Q: How does an antibody grip a mostly helical surface where leucines and phenylalanines lie among glutamate, aspartate and arginine? It has to cover the greasy side chains without stranding the charges. The target is an antibiotic biosynthesis monooxygenase from Pseudomonadota.

Target sequence: MIGRVWRGWAKPETADAYERLLTTETLPALHRIDGYKGSYFMRRTLETNEVEFVEITFWDSMETIVAFAGEDCTKAVVPLDTQAFLTRFDDRSAHFQATWCP

Starting Fv: VH: EVQLVQSGAEVKKPGASVKVSCKASGYTFGFGRFHWVRQAPGQGLEWIGGIFVVYNVTKYRQKFQGRVTMTADTSTSTVYMELSSLRSEDTAVYYCARIYFELDEDGDLEVKIVWGQGTLVTVSS VL: DVQVTQSPSSLSASVGDRVTITCRSSQSPGKYSSLLYFSWYLHKPGKAPQLLIYETSTRASGVPDRFSGSGSGTDFTLTISSLQPEDFATYYCMQSQGEKATFGQGTKVEIK

Predicted structure:
Amino acid sequence: MIGRVWRGWAKPETADAYERLLTTETLPALHRIDGYKGSYFMRRTLETNEVEFVEITFWDSMETIVAFAGEDCTKAVVPLDTQAFLTRFDDRSAHFQATWCP
Amino acid sequence: EVQLVQSGAEVKKPGASVKVSCKASGYTFGFGRFHWVRQAPGQGLEWIGGIFVVYNVTKYRQKFQGRVTMTADTSTSTVYMELSSLRSEDTAVYYCARIYFELDEDGDLEVKIVWGQGTLVTVSS
Amino acid sequence: DVQVTQSPSSLSASVGDRVTITCRSSQSPGKYSSLLYFSWYLHKPGKAPQLLIYETSTRASGVPDRFSGSGSGTDFTLTISSLQPEDFATYYCMQSQGEKATFGQGTKVEIK
């Protein structure tokens, strides 16, 4: 199983709107993609008051990620509509071999 | 300034297929949810299906499953709906609609919908 | 698929009247419902539908405050507090769930 990690940052006043958009409209749609296994969407407030988001999606294999994200699969999938909610974000996602440890 | 422009009216015979286009302009074609809705003469609005373009994920109402295909072409900012095995009951005005999300003045999430002008599809022998 | 029953199918009213339209869904919107959730639309012949209310009670931009929505569970209501001449139209509710959507049958609001 592969974990795909991405980060984004928002101002405190827009962070809740971004989270709501992602958790309601965006991440649930991924369940329709073959090979997608779920995700965690995490946030914390930094000392600067900026809100950091970490998105981890789980996939069966790198092949399923390539089918989702394209041949340059480390390129982040960050639609323009969501970028307006963020001050900055990763332009690339990182991939990790993932092992479940209950 | 976001606009959806649909292809023109079509006349088809029973058993044929129709492919209606919906071109988006005035806004980037990115992370959009597009829906197709129809209204037959004297009837209410009927949702046909939708496509989430960036993920290429489609959903269709059960009665259209197997007869409808929705696709997108990001290079032309166009979504398509193809309906096959046409019947006289498929005579209707077909609308595309795009849902998108903005921030209001207070930084709260605002939902907006833009509709195409509609495309009349007539199925007659 | 979710089924949505809208009532009444038509009504006659005068300018200034209070109008109430109801929808009942076969199942409550789930945890993964869209931000539309339960929404209301106005539709006039020859024009595209217009979003009035989304997420049960939130007015869309530019919608007058005489329009209000309420509801919970499977029962939802649109209220027009004082009907205006431009409000004679057909109204639809819609439930959004799991990227699917279902319209009610519509309510035609006619001048008395």

A: Every structure and binding change here is computed from modelled interfaces, not measured. HC and LC mark the binder's heavy and light chains, and residues without either label belong to the target. Numbering runs sequentially along each chain.

Q: What does HC p.Tyr55Phe + LC p.Tyr32Ser + LC p.Glu99Leu do?

A: It is predicted to be harmless but no gain, so the starting design remains the running best. Without the hydroxyl, HC Phe55 still lies against Thr26, Leu30 and Phe68, and adds Ala29. The LC replacements give up contacts with Pro28 and Ala29.

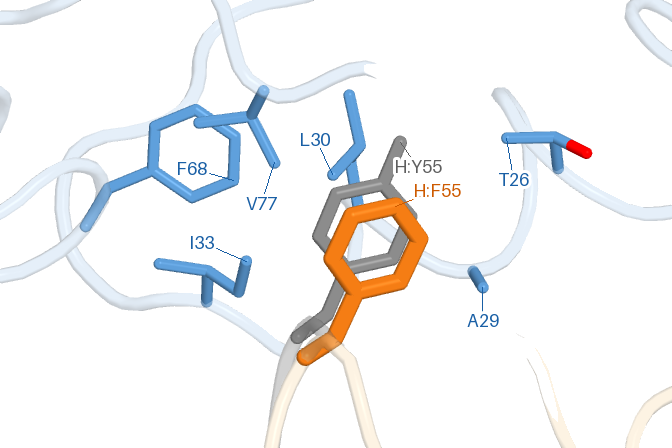
HC p.Tyr55Phe near Thr26, Leu30 and Phe68, with the old side chain gray, the new one orange and target residues blue. In every panel, a dashed line is a polar contact in that particular model; the text goes by what most predictions agree on, which may be fewer bonds.

Q: And HC p.Tyr55Leu + LC p.Ser33Asp?

A: This pair is expected to hurt badly, and no reliable complex emerges. Leucine may fit the Leu30 and Phe68 patch less well than a ring, or the new acid near Thr24 may be unwelcome.

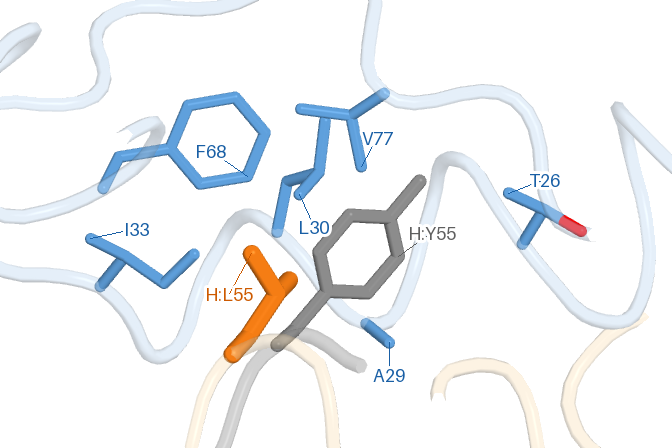
HC p.Tyr55Leu, overlaid on the earlier pose, near Thr26, Leu30 and Phe68.

Q: What about HC p.Leu103Tyr?

A: It is predicted to be very harmful. HC Leu103, in CDR-H3, rests against Thr14 and Phe85, whereas the tyrosine design cannot be placed with confidence. That spot probably lacks room for a longer ring with a polar tip.

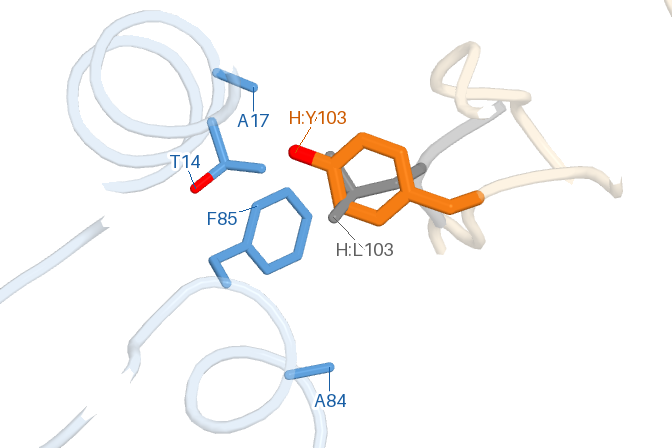
HC p.Leu103Tyr, overlaid on the earlier pose, near Thr14 and Phe85.

Q: How does HC p.Tyr27His fare?

A: It is expected to hurt. HC Tyr27, in CDR-H1, leans on Asp81 and hydrogen-bonds to it. Histidine may be too short to do the same, though its placement is uncertain.

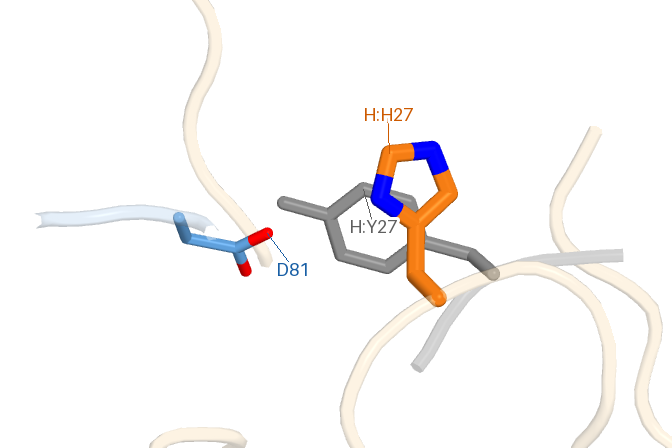
HC p.Tyr27His beside Asp81.

Q: What comes of HC p.Phe29Ser + LC p.Ser33Lys + LC p.Gly98Asn?

A: The set is predicted to be helpful and becomes the running best. LC Asn98, in CDR-L3, meets Arg32 where glycine had no lasting contact. HC Ser29 now grazes Leu80, and LC Lys33 only brushes Thr24, as serine did. Pro79 trades HC Phe31 for HC Tyr55, and HC Leu109 gains Ala17. No single replacement can take the credit.

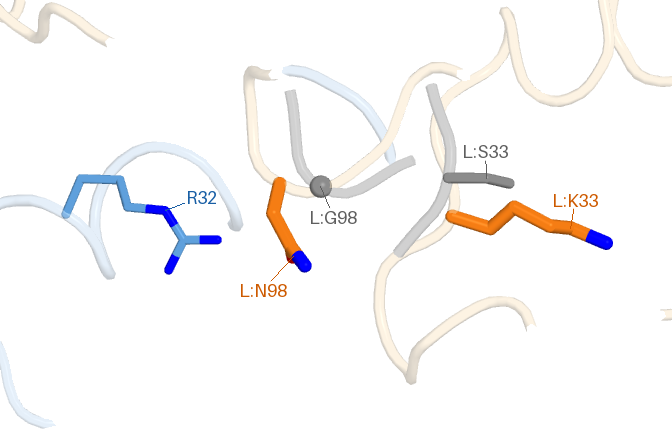
LC p.Ser33Lys + LC p.Gly98Asn, shown with Arg32.

Q: On that background, what does HC p.Arg33Asn do?

A: It is expected to hurt. HC Arg33 hydrogen-bonds to the Glu25 backbone, while asparagine makes no stable contact, and LC Leu35 also stops packing against Glu25. Length and positive charge probably both matter beside this acid.

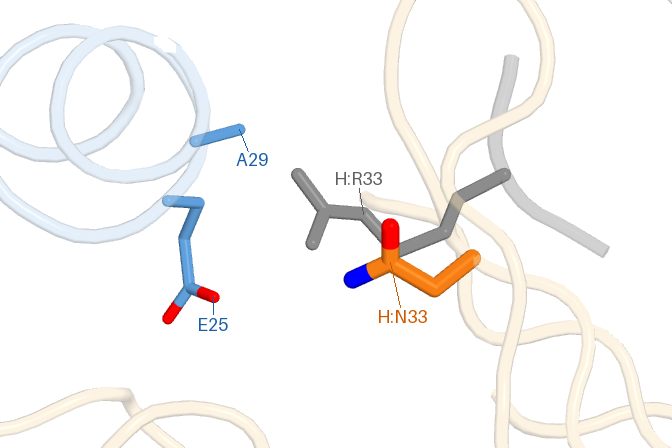
HC p.Arg33Asn near Glu25 and Ala29.

Q: And in combination, as HC p.Arg33Asn + HC p.Phe101His + LC p.Glu99Ile?

A: That is predicted to be very harmful, leaving no trustworthy pose. The original residues held the Glu25 backbone, covered Leu21 and Glu25, and touched Ala29, respectively. Disturbing neighbouring supports together may be too much.

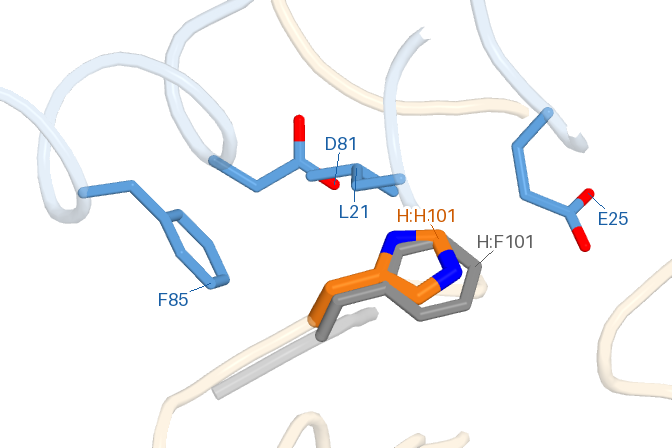
HC p.Phe101His near Leu21, Glu25, Asp81 and Phe85.

Q: What about HC p.Glu102Ile + LC p.Lys33His + LC p.Glu55Trp?

A: These are expected to hurt. LC Trp55 lies against Arg20 but cannot replace the glutamate's salt bridge, a plausible cause. LC Leu35 also loses its hold on Glu25, and LC His33 slips off Thr24. HC position 102 only skims Phe85 either way.

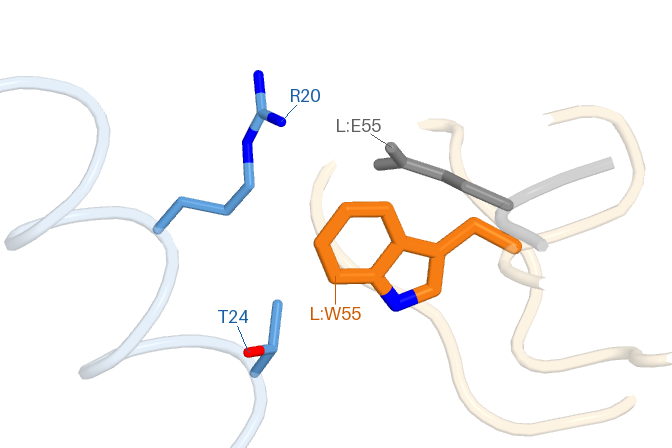
LC p.Glu55Trp beside Arg20 and Thr24.

Q: How does HC p.Tyr55His + LC p.Tyr32Asn compare?

A: It is predicted to be harmful. HC His55 keeps Leu30 and Phe68 but loses Thr26, Val77 and Pro79, while LC Asn32 keeps Pro28 and loses His31. Smaller, more polar side chains seem to cover these largely nonpolar patches less well.

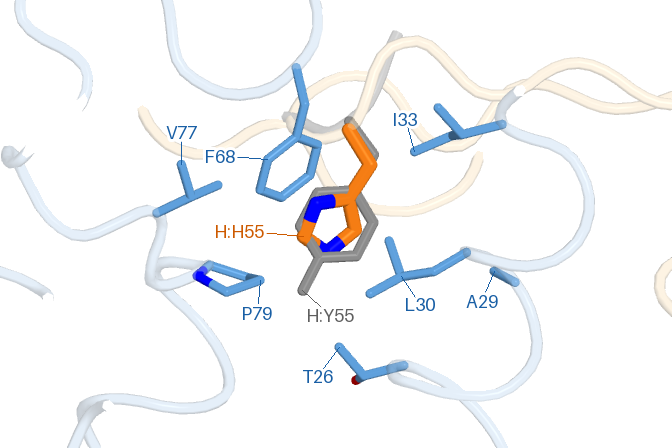
HC p.Tyr55His among Thr26, Leu30, Phe68, Val77 and Pro79.

Q: What does HC p.Gly107Phe do?

A: It is expected to help, and it joins the running best. The CDR-H3 glycine only skirted Glu13, Thr14 and Ala17, whereas phenylalanine settles against Glu13. The ring probably buries extra surface, since even glutamate has a nonpolar stem.

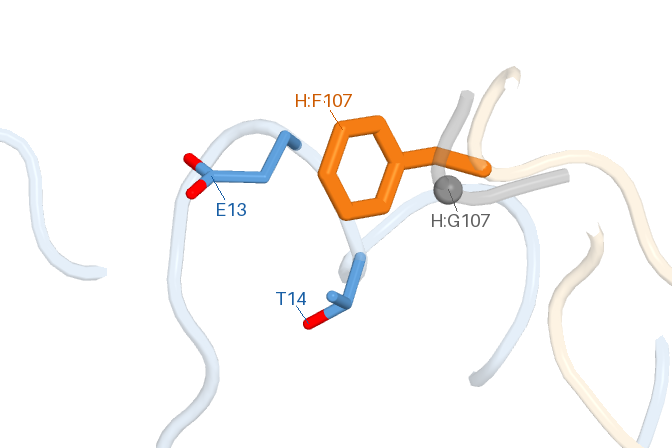
HC p.Gly107Phe beside Glu13 and Thr14.

Q: And HC p.Arg33Tyr + HC p.Tyr55His + HC p.Leu103Trp?

A: Together they are expected to hurt severely, with no dependable pose. In the running best, HC Arg33 now bonds to Thr26 and pairs with Asp81. This design removes that charge, shrinks the ring over Leu30 and adds bulk by Thr14 and Phe85, and any of these could contribute.

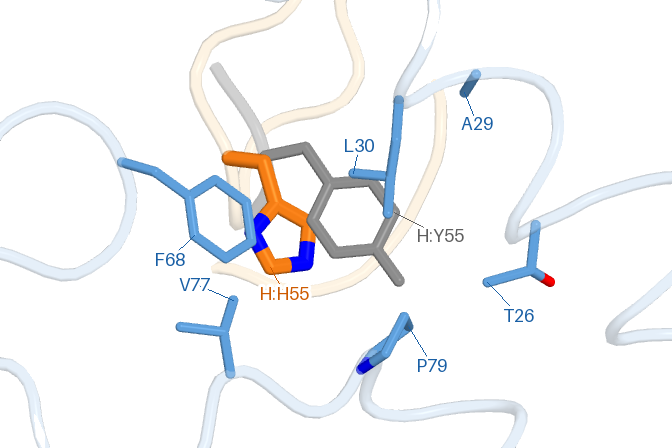
HC p.Tyr55His, overlaid on the earlier pose, near Thr26, Leu30 and Phe68.

Q: What happens with HC p.Arg33Lys + LC p.Phe38Arg?

A: The pair is predicted to be helpful, and both are carried forward. HC Lys33 forms a salt bridge with Glu25 in place of arginine's links to Thr26 and Asp81. HC Tyr55 gains a hydrogen bond to Thr26, HC Asn56 gains one to the Ala67 backbone, and LC Tyr32 reaches Leu27, although CDR-H2 sheds some packing. LC position 38 has no lasting target contact before or after, but may contribute indirectly.

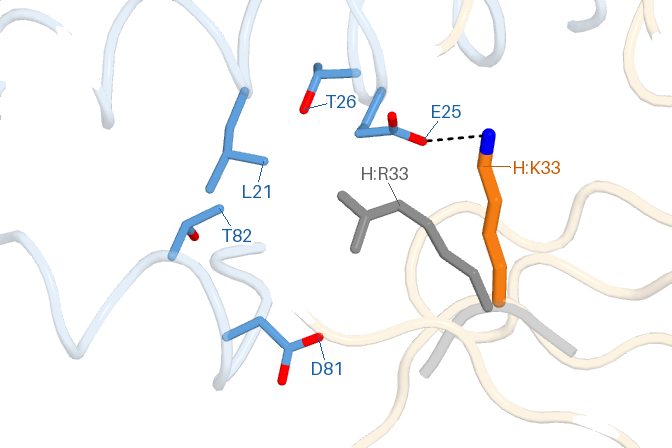
HC p.Arg33Lys near Glu25, Thr26 and Asp81.

Q: What about HC p.Phe101His + HC p.Phe107Asn?

A: It is expected to hurt. Both positions keep their partners, and HC His101 even adds a hydrogen bond to Glu25. That bond may not repay the cost of taking polar groups out of water. The Ala67 bond also goes, and HC Lys59 approaches the like-charged Arg32.

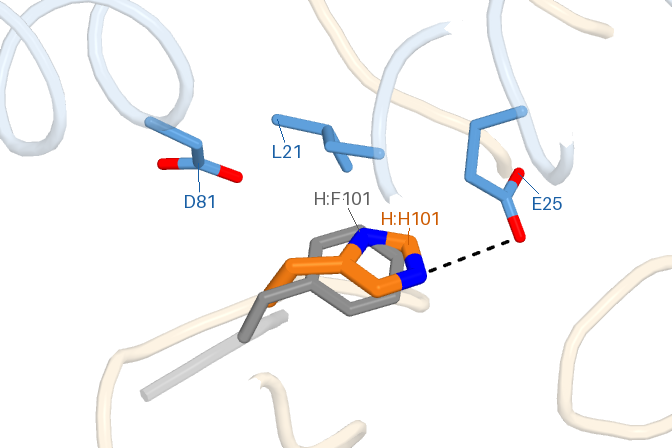
HC p.Phe101His near Leu21, Glu25 and Asp81.

Q: How does HC p.Thr28Trp + HC p.Gly30Leu + LC p.Tyr32Ser fare?

A: This set is predicted to be very harmful. LC Ser32 abandons Leu27, Pro28 and His31, the bulkier HC residues gain nothing at Leu80, and the Thr26 and Ala67 hydrogen bonds vanish. The same serine appeared in a harmless combination earlier, so it cannot simply take the blame.

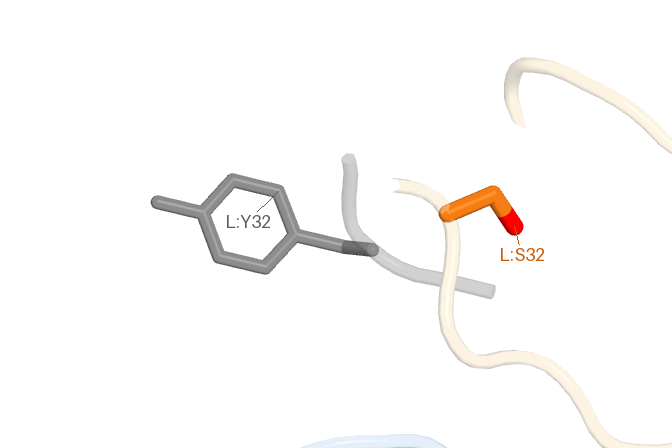
LC p.Tyr32Ser, with the old binder overlaid on the new pose and no target residue near enough to draw.

Q: And HC p.Leu109Ile + LC p.Lys33Asn?

A: These are predicted to be harmful. HC Ile109 keeps Arg20, Leu21 and Phe85 and adds Ala17, while LC Asn33 loses only faint touches on Thr23 and Pro28. Those local contacts do not explain the result, though the Thr26 and Ala67 bonds are lost again.

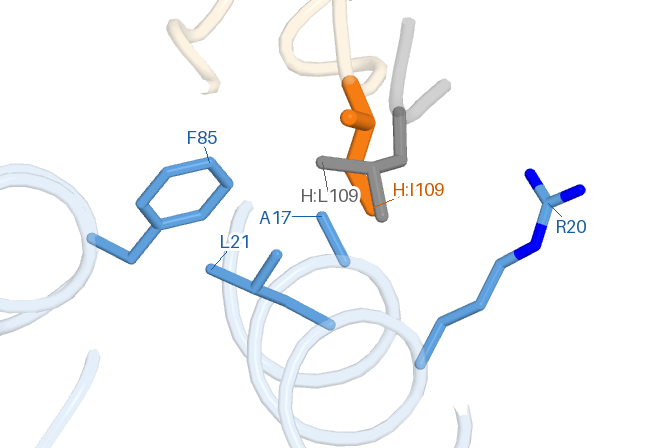
HC p.Leu109Ile among Ala17, Arg20, Leu21 and Phe85.

Q: What does HC p.Leu109Glu do?

A: It is expected to hurt greatly, and the binder finds no convincing placement. Arg20 might look like a partner for an acid, but the leucine also covers Leu21 and Phe85, where burying a charge is probably costly.

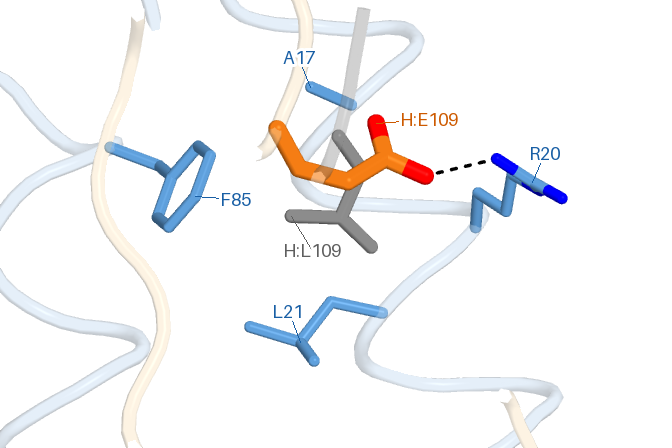
HC p.Leu109Glu among Ala17, Arg20, Leu21 and Phe85.

Q: What about HC p.Phe101Val + HC p.Phe107Tyr + HC p.Leu109Asn?

A: The combination is predicted to be very harmful. HC Val101 keeps Leu21 but loses Glu25, and HC Tyr107 still meets Glu13. HC Asn109 exchanges Arg20, Leu21 and Phe85 for packing and a backbone hydrogen bond at Ala17. Thinner hydrophobic cover from CDR-H3 is the likely cost.

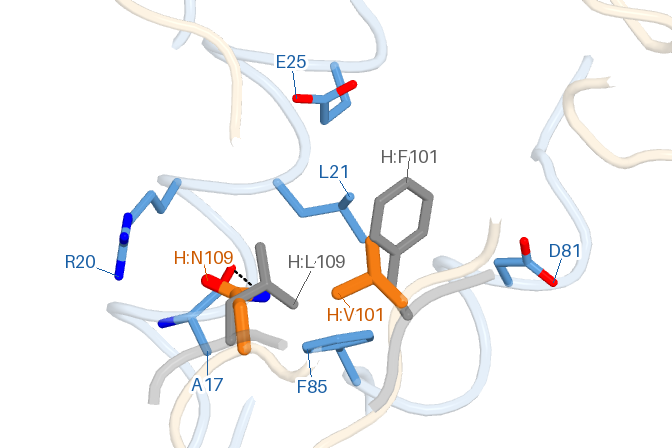
HC p.Leu109Asn + HC p.Phe101Val near Ala17, Arg20, Leu21, Glu25 and Phe85.

Q: And HC p.Gly30Ala + HC p.Phe31His + HC p.Phe52Trp?

A: They are expected to hurt. HC Trp52 adds Thr26 to its contacts with Glu25 and Ala29, but HC Ala30 and HC His31 lose light touches on Leu80 and Pro79. The Thr26 and Ala67 hydrogen bonds disappear too, perhaps because the loops shift.

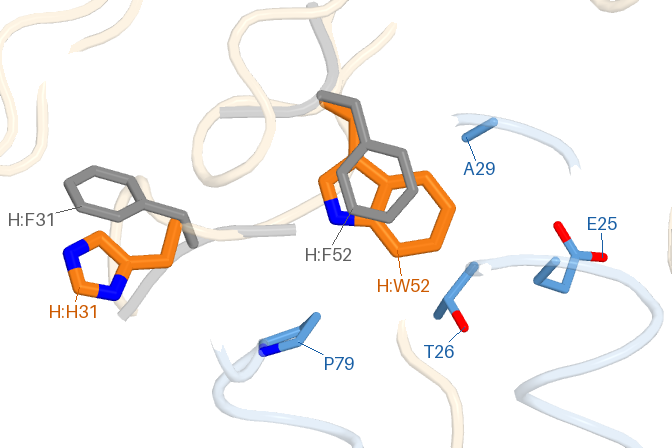
HC p.Phe31His + HC p.Phe52Trp near Glu25, Thr26, Ala29 and Pro79.

Q: Which design comes out best overall?

A: The one carrying HC p.Phe29Ser + HC p.Arg33Lys + HC p.Gly107Phe + LC p.Ser33Lys + LC p.Phe38Arg + LC p.Gly98Asn. It is predicted to bind far better than the start, with a confidently modelled interface.

Its sequence: VH: EVQLVQSGAEVKKPGASVKVSCKASGYTSGFGKFHWVRQAPGQGLEWIGGIFVVYNVTKYRQKFQGRVTMTADTSTSTVYMELSSLRSEDTAVYYCARIYFELDEDFDLEVKIVWGQGTLVTVSS VL: DVQVTQSPSSLSASVGDRVTITCRSSQSPGKYKSLLYRSWYLHKPGKAPQLLIYETSTRASGVPDRFSGSGSGTDFTLTISSLQPEDFATYYCMQSQNEKATFGQGTKVEIK

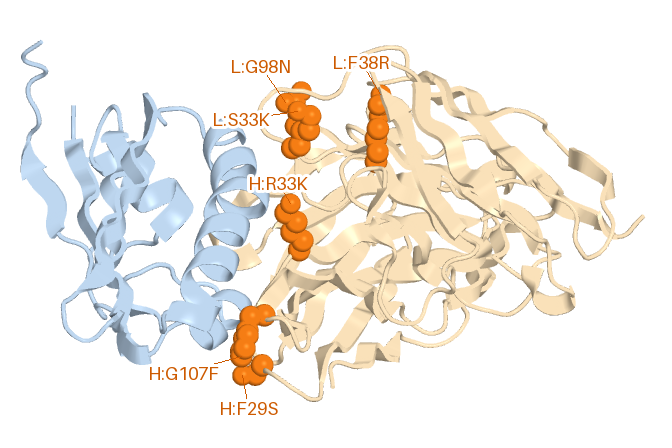
The whole final complex, with the target pale blue, the binder pale orange and side chains that differ from the start as orange spheres.

Q: So what does this target want from a binder?

A: The predictions favor a hydrophobic CDR-H3 over Leu21 and Phe85, made of HC Phe101, HC Leu103 and HC Leu109, with HC Phe107 extending the cover to Glu13. They also favor rings at HC Tyr55, by Thr26 and Val77, and LC Tyr32, by Pro28, though that evidence comes from combined replacements. For the charged residues, they prefer a long, positive side chain at HC position 33 facing Glu25, LC Glu55 paired with Arg20, and possibly LC Asn98 against Arg32.

They argue against large rings at HC position 103, polar or charged residues at HC positions 101 and 109, asparagine at HC position 33 and histidine at HC position 27. On this surface, an extra hydrogen bond is not expected to make up for lost hydrophobic cover.